The target was the addiction module toxin RelE, from the unclassified Microgenomates group.

Target sequence: MASYLVRIPRSVEKHLNKIPLPVQNRLLTALDKLNQDPSLGFKLKGKLAKYHKYRVGDYRILYAFDTKTKTIEILAIEHRQGVYK

Starting antibody Fv, heavy chain (HC) and light chain (LC), each numbered sequentially: VH: QVQLQESGPGLVKPSETLSLTCTVSGGSISGFLIFVGWIRQPPGKGLEWIGSILPGTDIFYNPSLKSRVTISVDTSKNQFSLKMNSMTAADTAVYYCARERVHLNDDDGDDDSSVFEYWGQGTLVTVSS VL: QSALTQPPSVSGAPGQRVAISCTGSSANILGSNYVHWYQQLPRTAPKLLIYGSNKRPSGVPDRFSGSQSGTSASLVITGLQPEDEADYFCQSDEGDKPITVFGTGTKVTVL

A model of the two together, with the target as the first chain:
């Protein structure tokens, strides 16, 4: 299948750059996997139903995707504890 | 500290439109997973969710109120608003604004949550001729 | 017609344990959604007390605890104190829908 266009907002990219480099590399590898198949993440429920989360160690990639436009919006990359703020 | 404050008229005539504004300080209403919304409580009764908005993204309304409610956001003023048309005496209540916090659980099998962590003090709206 | 049913009132003496149930119709709590709890002191706004079934926000005393099983959830207050006299509301979502539902509310009276 054709890969998706992954959009990373500037604020998310800036946050990613502050994460320790070994974890950064694992997160970038995970983004490549989602580019190939965004259905790999866990679909959320309720008011969050259009969003997915993908686990990378202690971090979560939060995203939405649209199969018609073949786009992925990366909404946050957060340490599991930091998402609660 | 995130703080929320409702403002608007305390008295509305039957059939008129309620218009309330919530001003947020000490924190932003824009950003990912930041929902804001409105809950009301008739005197001596329980809480009723009116609606929630993820600014710039999605709006969710209580189905029983959806036909007469509009929630909107002004991110430049860090404010959000409620309009409710065709008010009746049954709409007399304390109206609260709130900001929701999303809690993502550690386990993939556990459900994630959006909870009303920050509440305004509430404003009584009376519908009377 | 609330989707989450709570007892209208419970009471206990200082130091005792009280429990408040929150019961959904079969769809609201079954397997899909966590239950959250709010404390509302007289003439004040509700305050988040328990989230994610059993988690306490910072500043909530450990005498408050929550649990959830099947179609019901429970808030337990141990070591009941006079300042715990308040209304308590559970909250969840309606099934898979993006609809927030509050419980009918329980008044806790400290004797």
């Amino acid at each position: 299948m054709a890969s998706y266009l992954v959009r990373i907002p500037r604020s998310v990219e800036k946050h990613l750059n502050k994460i320790p480099l070994p974890v950064q590399n694992r997160l970038l590898t995970a983004l490549d996997k989602l580019n190939q198949d965004p259905s790999l993440g866990f679909k959320l429920k309720g008011k969050l139903a259009k969003y997915h989360k993908y686990r990378v160690g202690d971090y979560r990639i939060l995203y939405a995707f649209d199969t018609k436009t073949k786009t992925i919006e990366i909404l946050a990359i957060e340490h599991r504890q930091g998402v609660y703020k | 500290q995130v703080q929320l404050q409702e403002s608007g008229p305390g008295l509305v005539k039957p059939s008129e439109t309620l218009s309330l504004t919530c001003t947020v300080s000490g924190g932003s209403i824009s950003g990912f997973l930041i929902f804001v919304g409105w809950i009301r409580q008739p005197p001596g009764k329980g809480l009723e969710w009116i609606g929630s908005i993820l600014p710039g993204t999605d709006i969710f309304y209580n189905p029983s109120l959806k036909s007469r409610v509009t929630i909107s956001v002004d991110t430049s003023k860090n404010q959000f608003s409620l309009k409710m048309n065709s008010m009746t005496a049954a709409d007399t209540a304390v109206y609260y604004c709130a900001r929701e916090r999303v809690h993502l659980n550690d386990d993939d099998g556990d459900d994630d949550s959006s909870v009303f962590e920050y509440w305004g003090q509430g404003t009584l709206v009376t519908v009377s001729s | 017609q609330s989707a989450l049913t709570q007892p209208p009132s419970v009471s206990g003496a200082p130091g005792q344990r009280v429990a408040i149930s929150c019961t959904g119709s079969s769809a609201n709590i079954l397997g899909s959604n966590y239950v959250h709890w709010y404390q509302q002191l007289p003439r004040t706004a509700p305050k988040l007390l328990i989230y994610g079934s059993n988690k306490r926000p910072s500043g909530v005393p450990d005498r408050f605890s929550g649990s959830q099983s099947g179609t019901s959830a429970s808030l337990v207050i141990t070591g009941l104190q006079p300042e715990d006299e308040a209304d308590y509301f559970c909250q969840s979502d309606e099934g898979d829908k993006p609809i927030t539902v509050f419980g009918t509310g329980t008044k806790v009276t400290v004797l």

All structures and outcomes here were computed by a prediction model, not measured, and real binding may differ.

The first variant changed HC S to K at position 114 and LC P to Q at position 98. The serine had grazed target K47, and the proline had rested against it. The result was a predicted loss. LC Q98 shifted to target G46, while HC K114 met K47 and HC E100 lost its salt bridge there, perhaps because the added positive charge competed with the target's lysine.

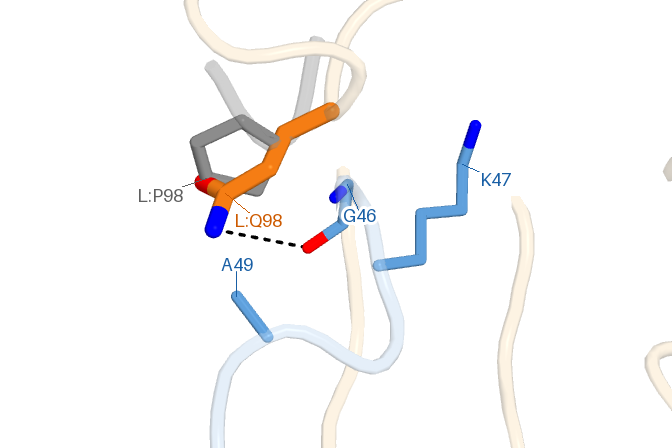
LC P to Q at position 98 near target G46, K47 and A49, with the old side chain gray, the new one orange and target residues blue. Throughout, dashed lines are the polar contacts of just the one model drawn; the discussion ignores those that don't recur across predictions.

Next came HC F to I at position 32 and L to D at position 104. The phenylalanine had covered target Y51, L62, L75 and A76; the leucine had touched L62 and V83. This variant outperformed the start in silico and became the incumbent. HC D104 formed salt bridges with target K53, R60 and R80, suggesting that this basic patch suited an acid. The smaller HC I32 kept L75 and A76, possibly making room for HC L33, which now reached L48, Y51 and L75.

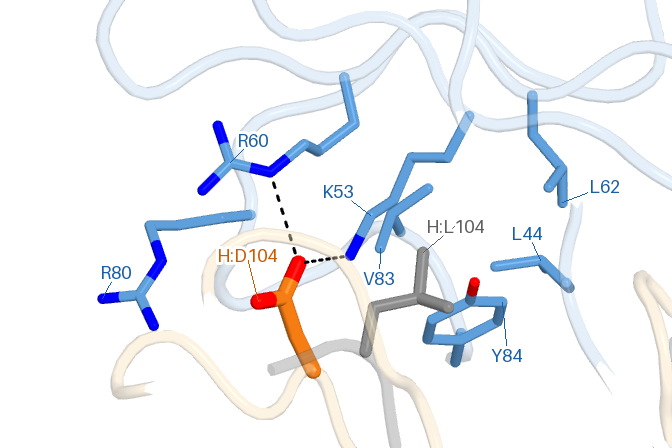
HC L to D at position 104 among target K53, R60, L62, R80 and V83.

HC F to Y at position 35 was paired with LC D to N at position 96. The ring had lain against target K47 and L48, with the aspartate just brushing G46. Predicted affinity decreased. HC Y35 kept those contacts and added a hydrogen bond to the K47 backbone, while LC N96 stayed marginal. The contacts did not explain the loss.

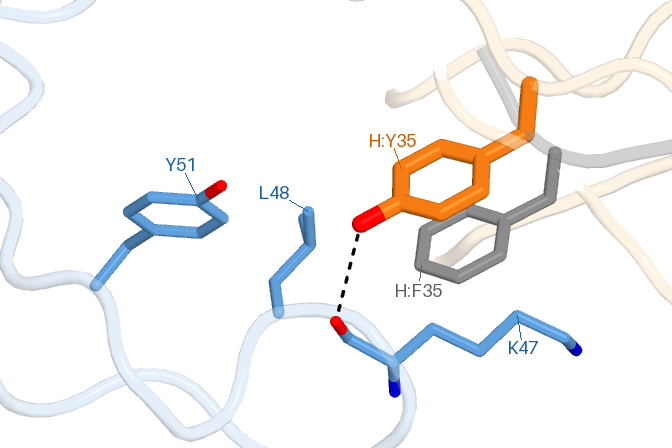
HC F to Y at position 35 beside target K47, L48 and Y51.

Another variant took HC L to Y at position 33, where leucine had touched target L48, Y51, L62, L75 and Y84, and HC D to E at position 111, a salt-bridge partner of target K45. It was inferior by the score. HC E111 kept the bridge, but HC Y33 exchanged Y51, L62 and L75 for V83. The larger, more polar ring probably fitted this hydrophobic patch poorly.

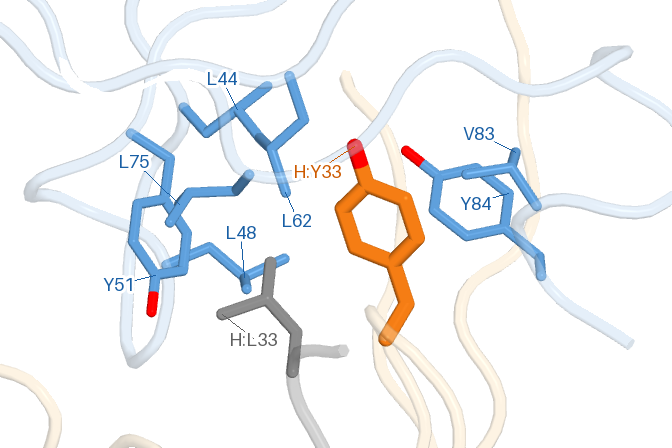
HC L to Y at position 33 among target L48, Y51, L62, L75, V83 and Y84.

HC F to L at position 35, next to target K47 and L48, came with LC I to T at position 29 and T to S at position 100. The isoleucine had no stable contact, and the threonine had hydrogen-bonded to K47. The modelled interface improved, and all three were carried forward. Both contacting positions kept their partners, while HC W49 gained K47 and HC L54 gained L48. A smaller residue at 35 may have let its neighbours close in, though no substitution was isolated.

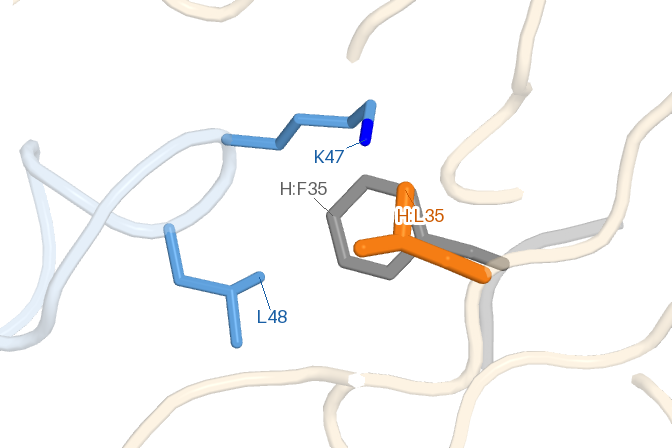
HC F to L at position 35 against target K47 and L48.

HC T to A at position 57, at the edge of target Y51, accompanied HC D to Q at position 108, which had no lasting contact. The pair underperformed in silico. Neither position changed partners, but HC D106 traded its salt bridge with target K53 for one with R80, and HC D107 lost R80. Any cause was probably indirect.

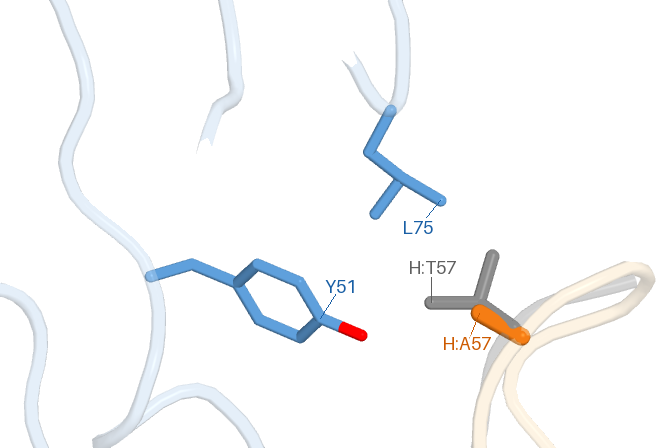
HC T to A at position 57 near target Y51 and L75, with the old binder overlaid on the new pose.

HC I to F at position 32 and F to S at position 60 replaced residues touching target A76 and K47, respectively. A large predicted loss followed. HC S60 scarcely reached K47, HC F32 lay against target R60, L62, E78 and V83, and HC L33 lost Y51 and L75. Bulk at 32 may have displaced L33, while serine offered little cover for the lysine's aliphatic stem.

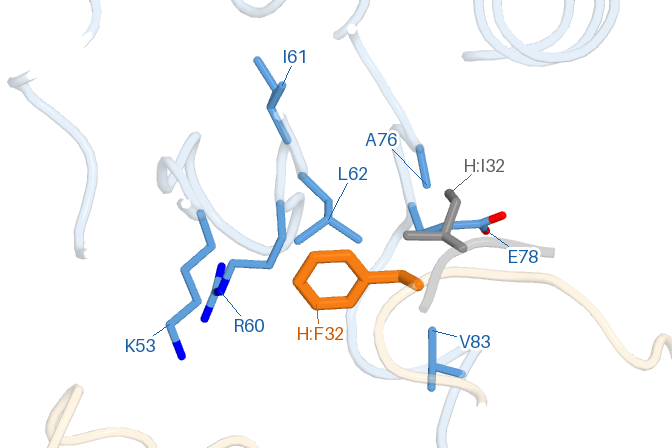
HC I to F at position 32 near target R60, L62, A76, E78 and V83, with the old binder overlaid on the new pose.

The same contacts with target A76 and K47 were altered by HC I to K at position 32 and F to Q at position 60, alongside LC D to W at position 93, which had skimmed target G46. Predicted affinity fell sharply. HC K32 made a salt bridge with target E78, HC Q60 hydrogen-bonded to the K47 backbone, and LC W93 leaned on G46. However, HC L35 lost K47 and HC L54 lost L48, so the polar gains apparently did not repay the disturbed packing.

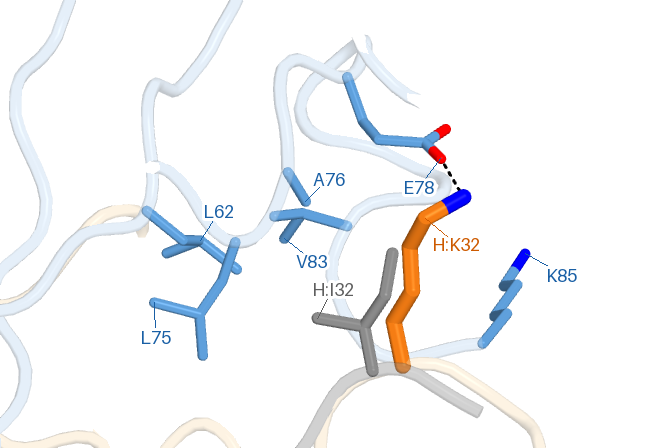
HC I to K at position 32 near target L75, A76 and E78.

In HC CDR3, a variant combined D to L at position 104, D to E at position 106 and V to P at position 115. Both aspartates had bridged to target K53 and R60, and D104 also to R80; the valine had no steady partner. The modelled interface deteriorated. HC L104 merely touched R60, and HC E106 kept only a backbone hydrogen bond to it. Losing the salt bridges was the likely cost, although HC L33 also left its patch.

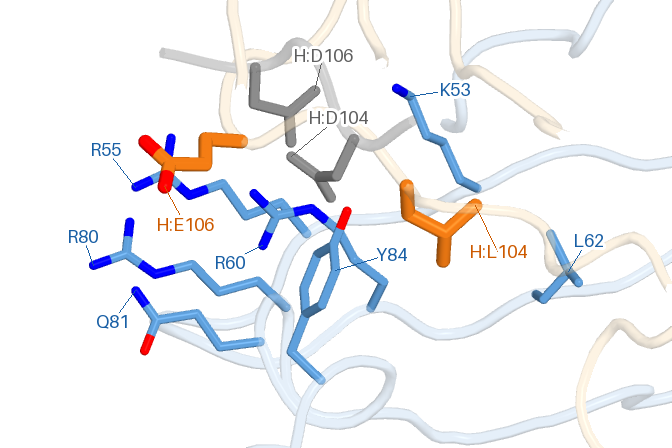
HC D to L at position 104 and D to E at position 106 near target K53, R60 and R80.

HC I to F at position 32 returned, now with F to G at position 60, again replacing contacts with target A76 and K47. This was inferior by the score. The pose shifted: HC F32 lay against target K53, R60 and E78, HC G60 held nothing, and HC L33 lost L48, Y51 and L75. Either added bulk at 32 or the missing ring at 60 could have unseated the binder.

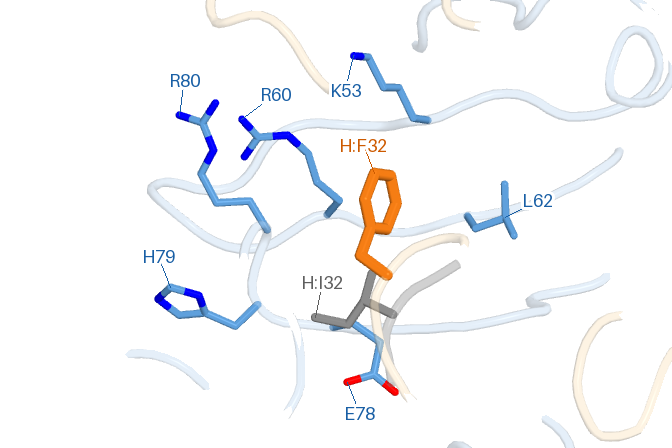
HC I to F at position 32 near target K53, R60 and E78, with the old binder overlaid on the new pose.

HC L to G at position 54 removed a side chain touching target L48 and Y51, and LC Y to P at position 34 replaced one touching target K45. The variant underperformed the incumbent in silico. Neither new residue held a contact, and HC L33 slipped off L48, Y51 and L75, suggesting that these hydrophobic contacts supported one another.

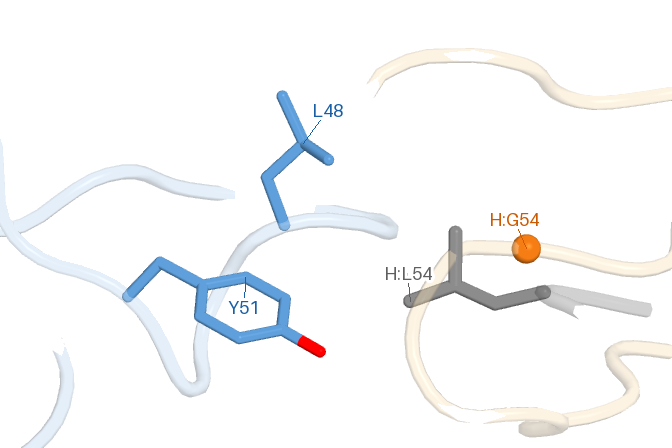
HC L to G at position 54 beside target L48 and Y51.

HC T to A at position 57 and D to Q at position 108 were then joined by HC N to G at position 105. Of the old residues, only the threonine had grazed the target, at Y51. Predicted affinity dropped. HC G105 came faintly near target K53 and R55, and the salt bridges of HC D106 and D107 changed as they had with the pair alone, again suggesting an indirect effect on the loop.

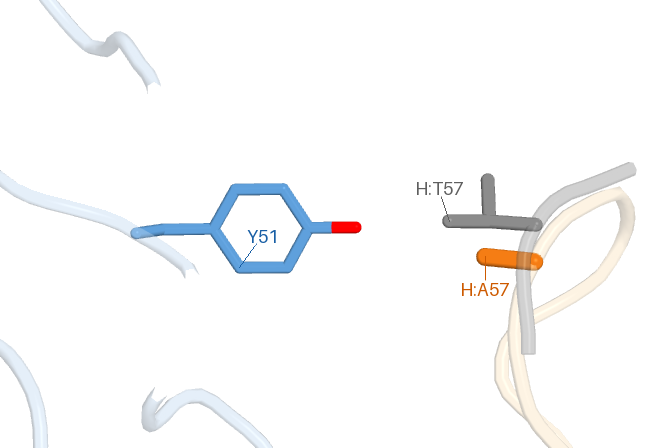
HC T to A at position 57 next to target Y51.

HC D to Q at position 108 was also combined with HC V to T at position 115; neither old residue had held the target. This gave a predicted gain and a new incumbent. The contacts were unchanged and offered no explanation. Since Q108 had appeared in losing variants too, either alanine at 57 had hurt those or threonine at 115 helped here, or both.

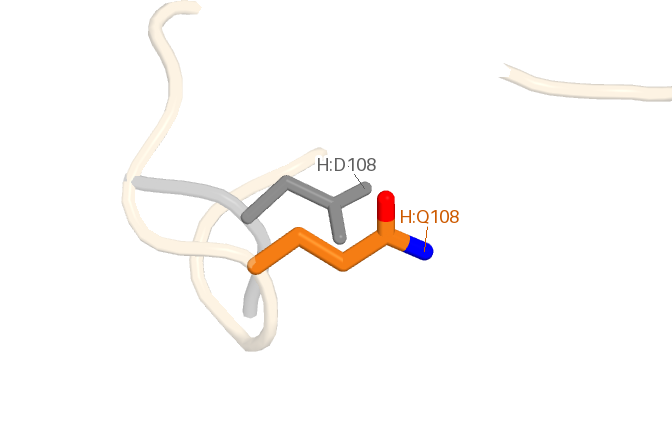
HC D to Q at position 108, with no target residue close enough to draw.

HC T to F at position 57, bordering target Y51, came with HC D to W at position 107, a salt-bridge partner of target R80. The modelled interface deteriorated markedly. HC F57 found no partner, while HC W107 spread over target R55, D58, Y59, R60 and R80 without the bridge. HC L33 and L54 both lost L48, so accommodating the tryptophan may have pulled the hydrophobic contacts apart.

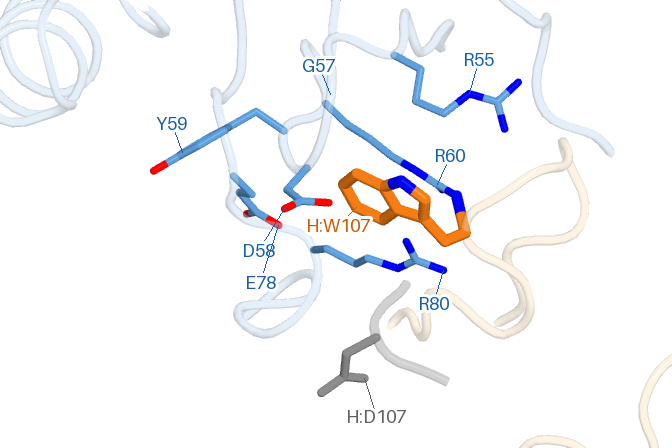
HC D to W at position 107 against target R55, D58, Y59, R60 and R80, with the old binder overlaid on the new pose.

HC T to R at position 57, again beside target Y51, was paired with HC E to Q at position 100, which had bridged to target K47. Predicted affinity was essentially unchanged, and the incumbent stayed. HC R57 reached Y51 and L75 and formed a salt bridge with target E73, while HC Q100 lost its bridge. The effects may have cancelled.

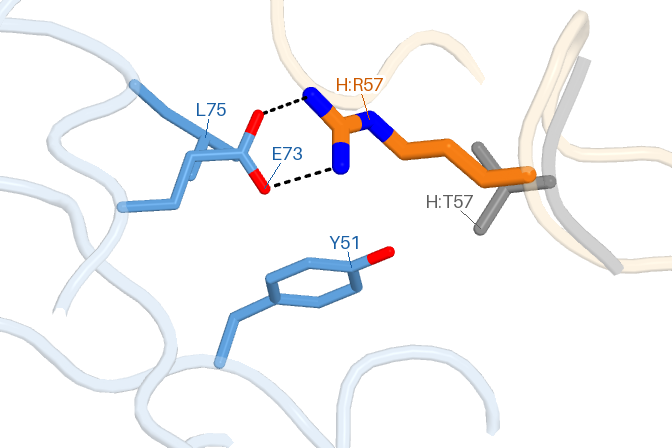
HC T to R at position 57 near target Y51, E73 and L75.

The best design, far superior to the start by the score and with a confidently predicted interface, carried HC I32, L35, D104, Q108 and T115 with LC T29 and S100: VH: QVQLQESGPGLVKPSETLSLTCTVSGGSISGILILVGWIRQPPGKGLEWIGSILPGTDIFYNPSLKSRVTISVDTSKNQFSLKMNSMTAADTAVYYCARERVHDNDDQGDDDSSTFEYWGQGTLVTVSS VL: QSALTQPPSVSGAPGQRVAISCTGSSANTLGSNYVHWYQQLPRTAPKLLIYGSNKRPSGVPDRFSGSQSGTSASLVITGLQPEDEADYFCQSDEGDKPISVFGTGTKVTVL

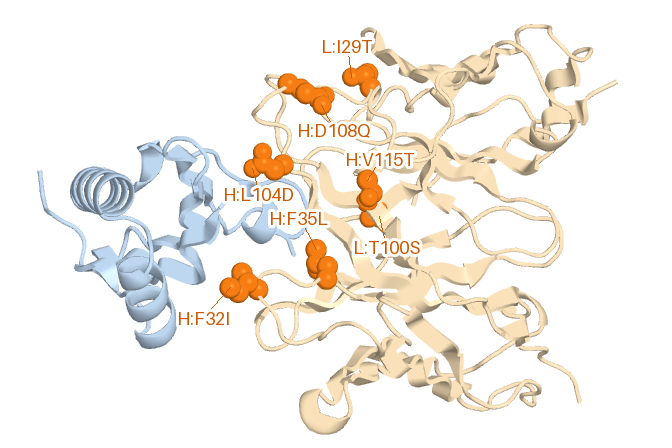
The final complex, with the target pale blue, the binder pale orange and side chains that differ from the start as orange spheres.

Overall, the predictions favored aliphatic side chains at HC 32, 33, 35 and 54 over target L48, Y51 and L75. They favored aspartates at HC 104, 106, 107 and 112 facing the basic patch of target K53, R60 and R80, with HC D111 and D58 pairing with target K45 and K50. Target K47 was best enclosed by HC L35, W49 and F60 and LC P98, with HC E100 and LC S100 as polar partners. Although substitutions were never tested singly, the predictions argued against aromatic bulk at HC 32, 33 or 107, removing the side chain at HC 54 or the ring at HC 60, and trading hydrophobic packing for an extra polar bond.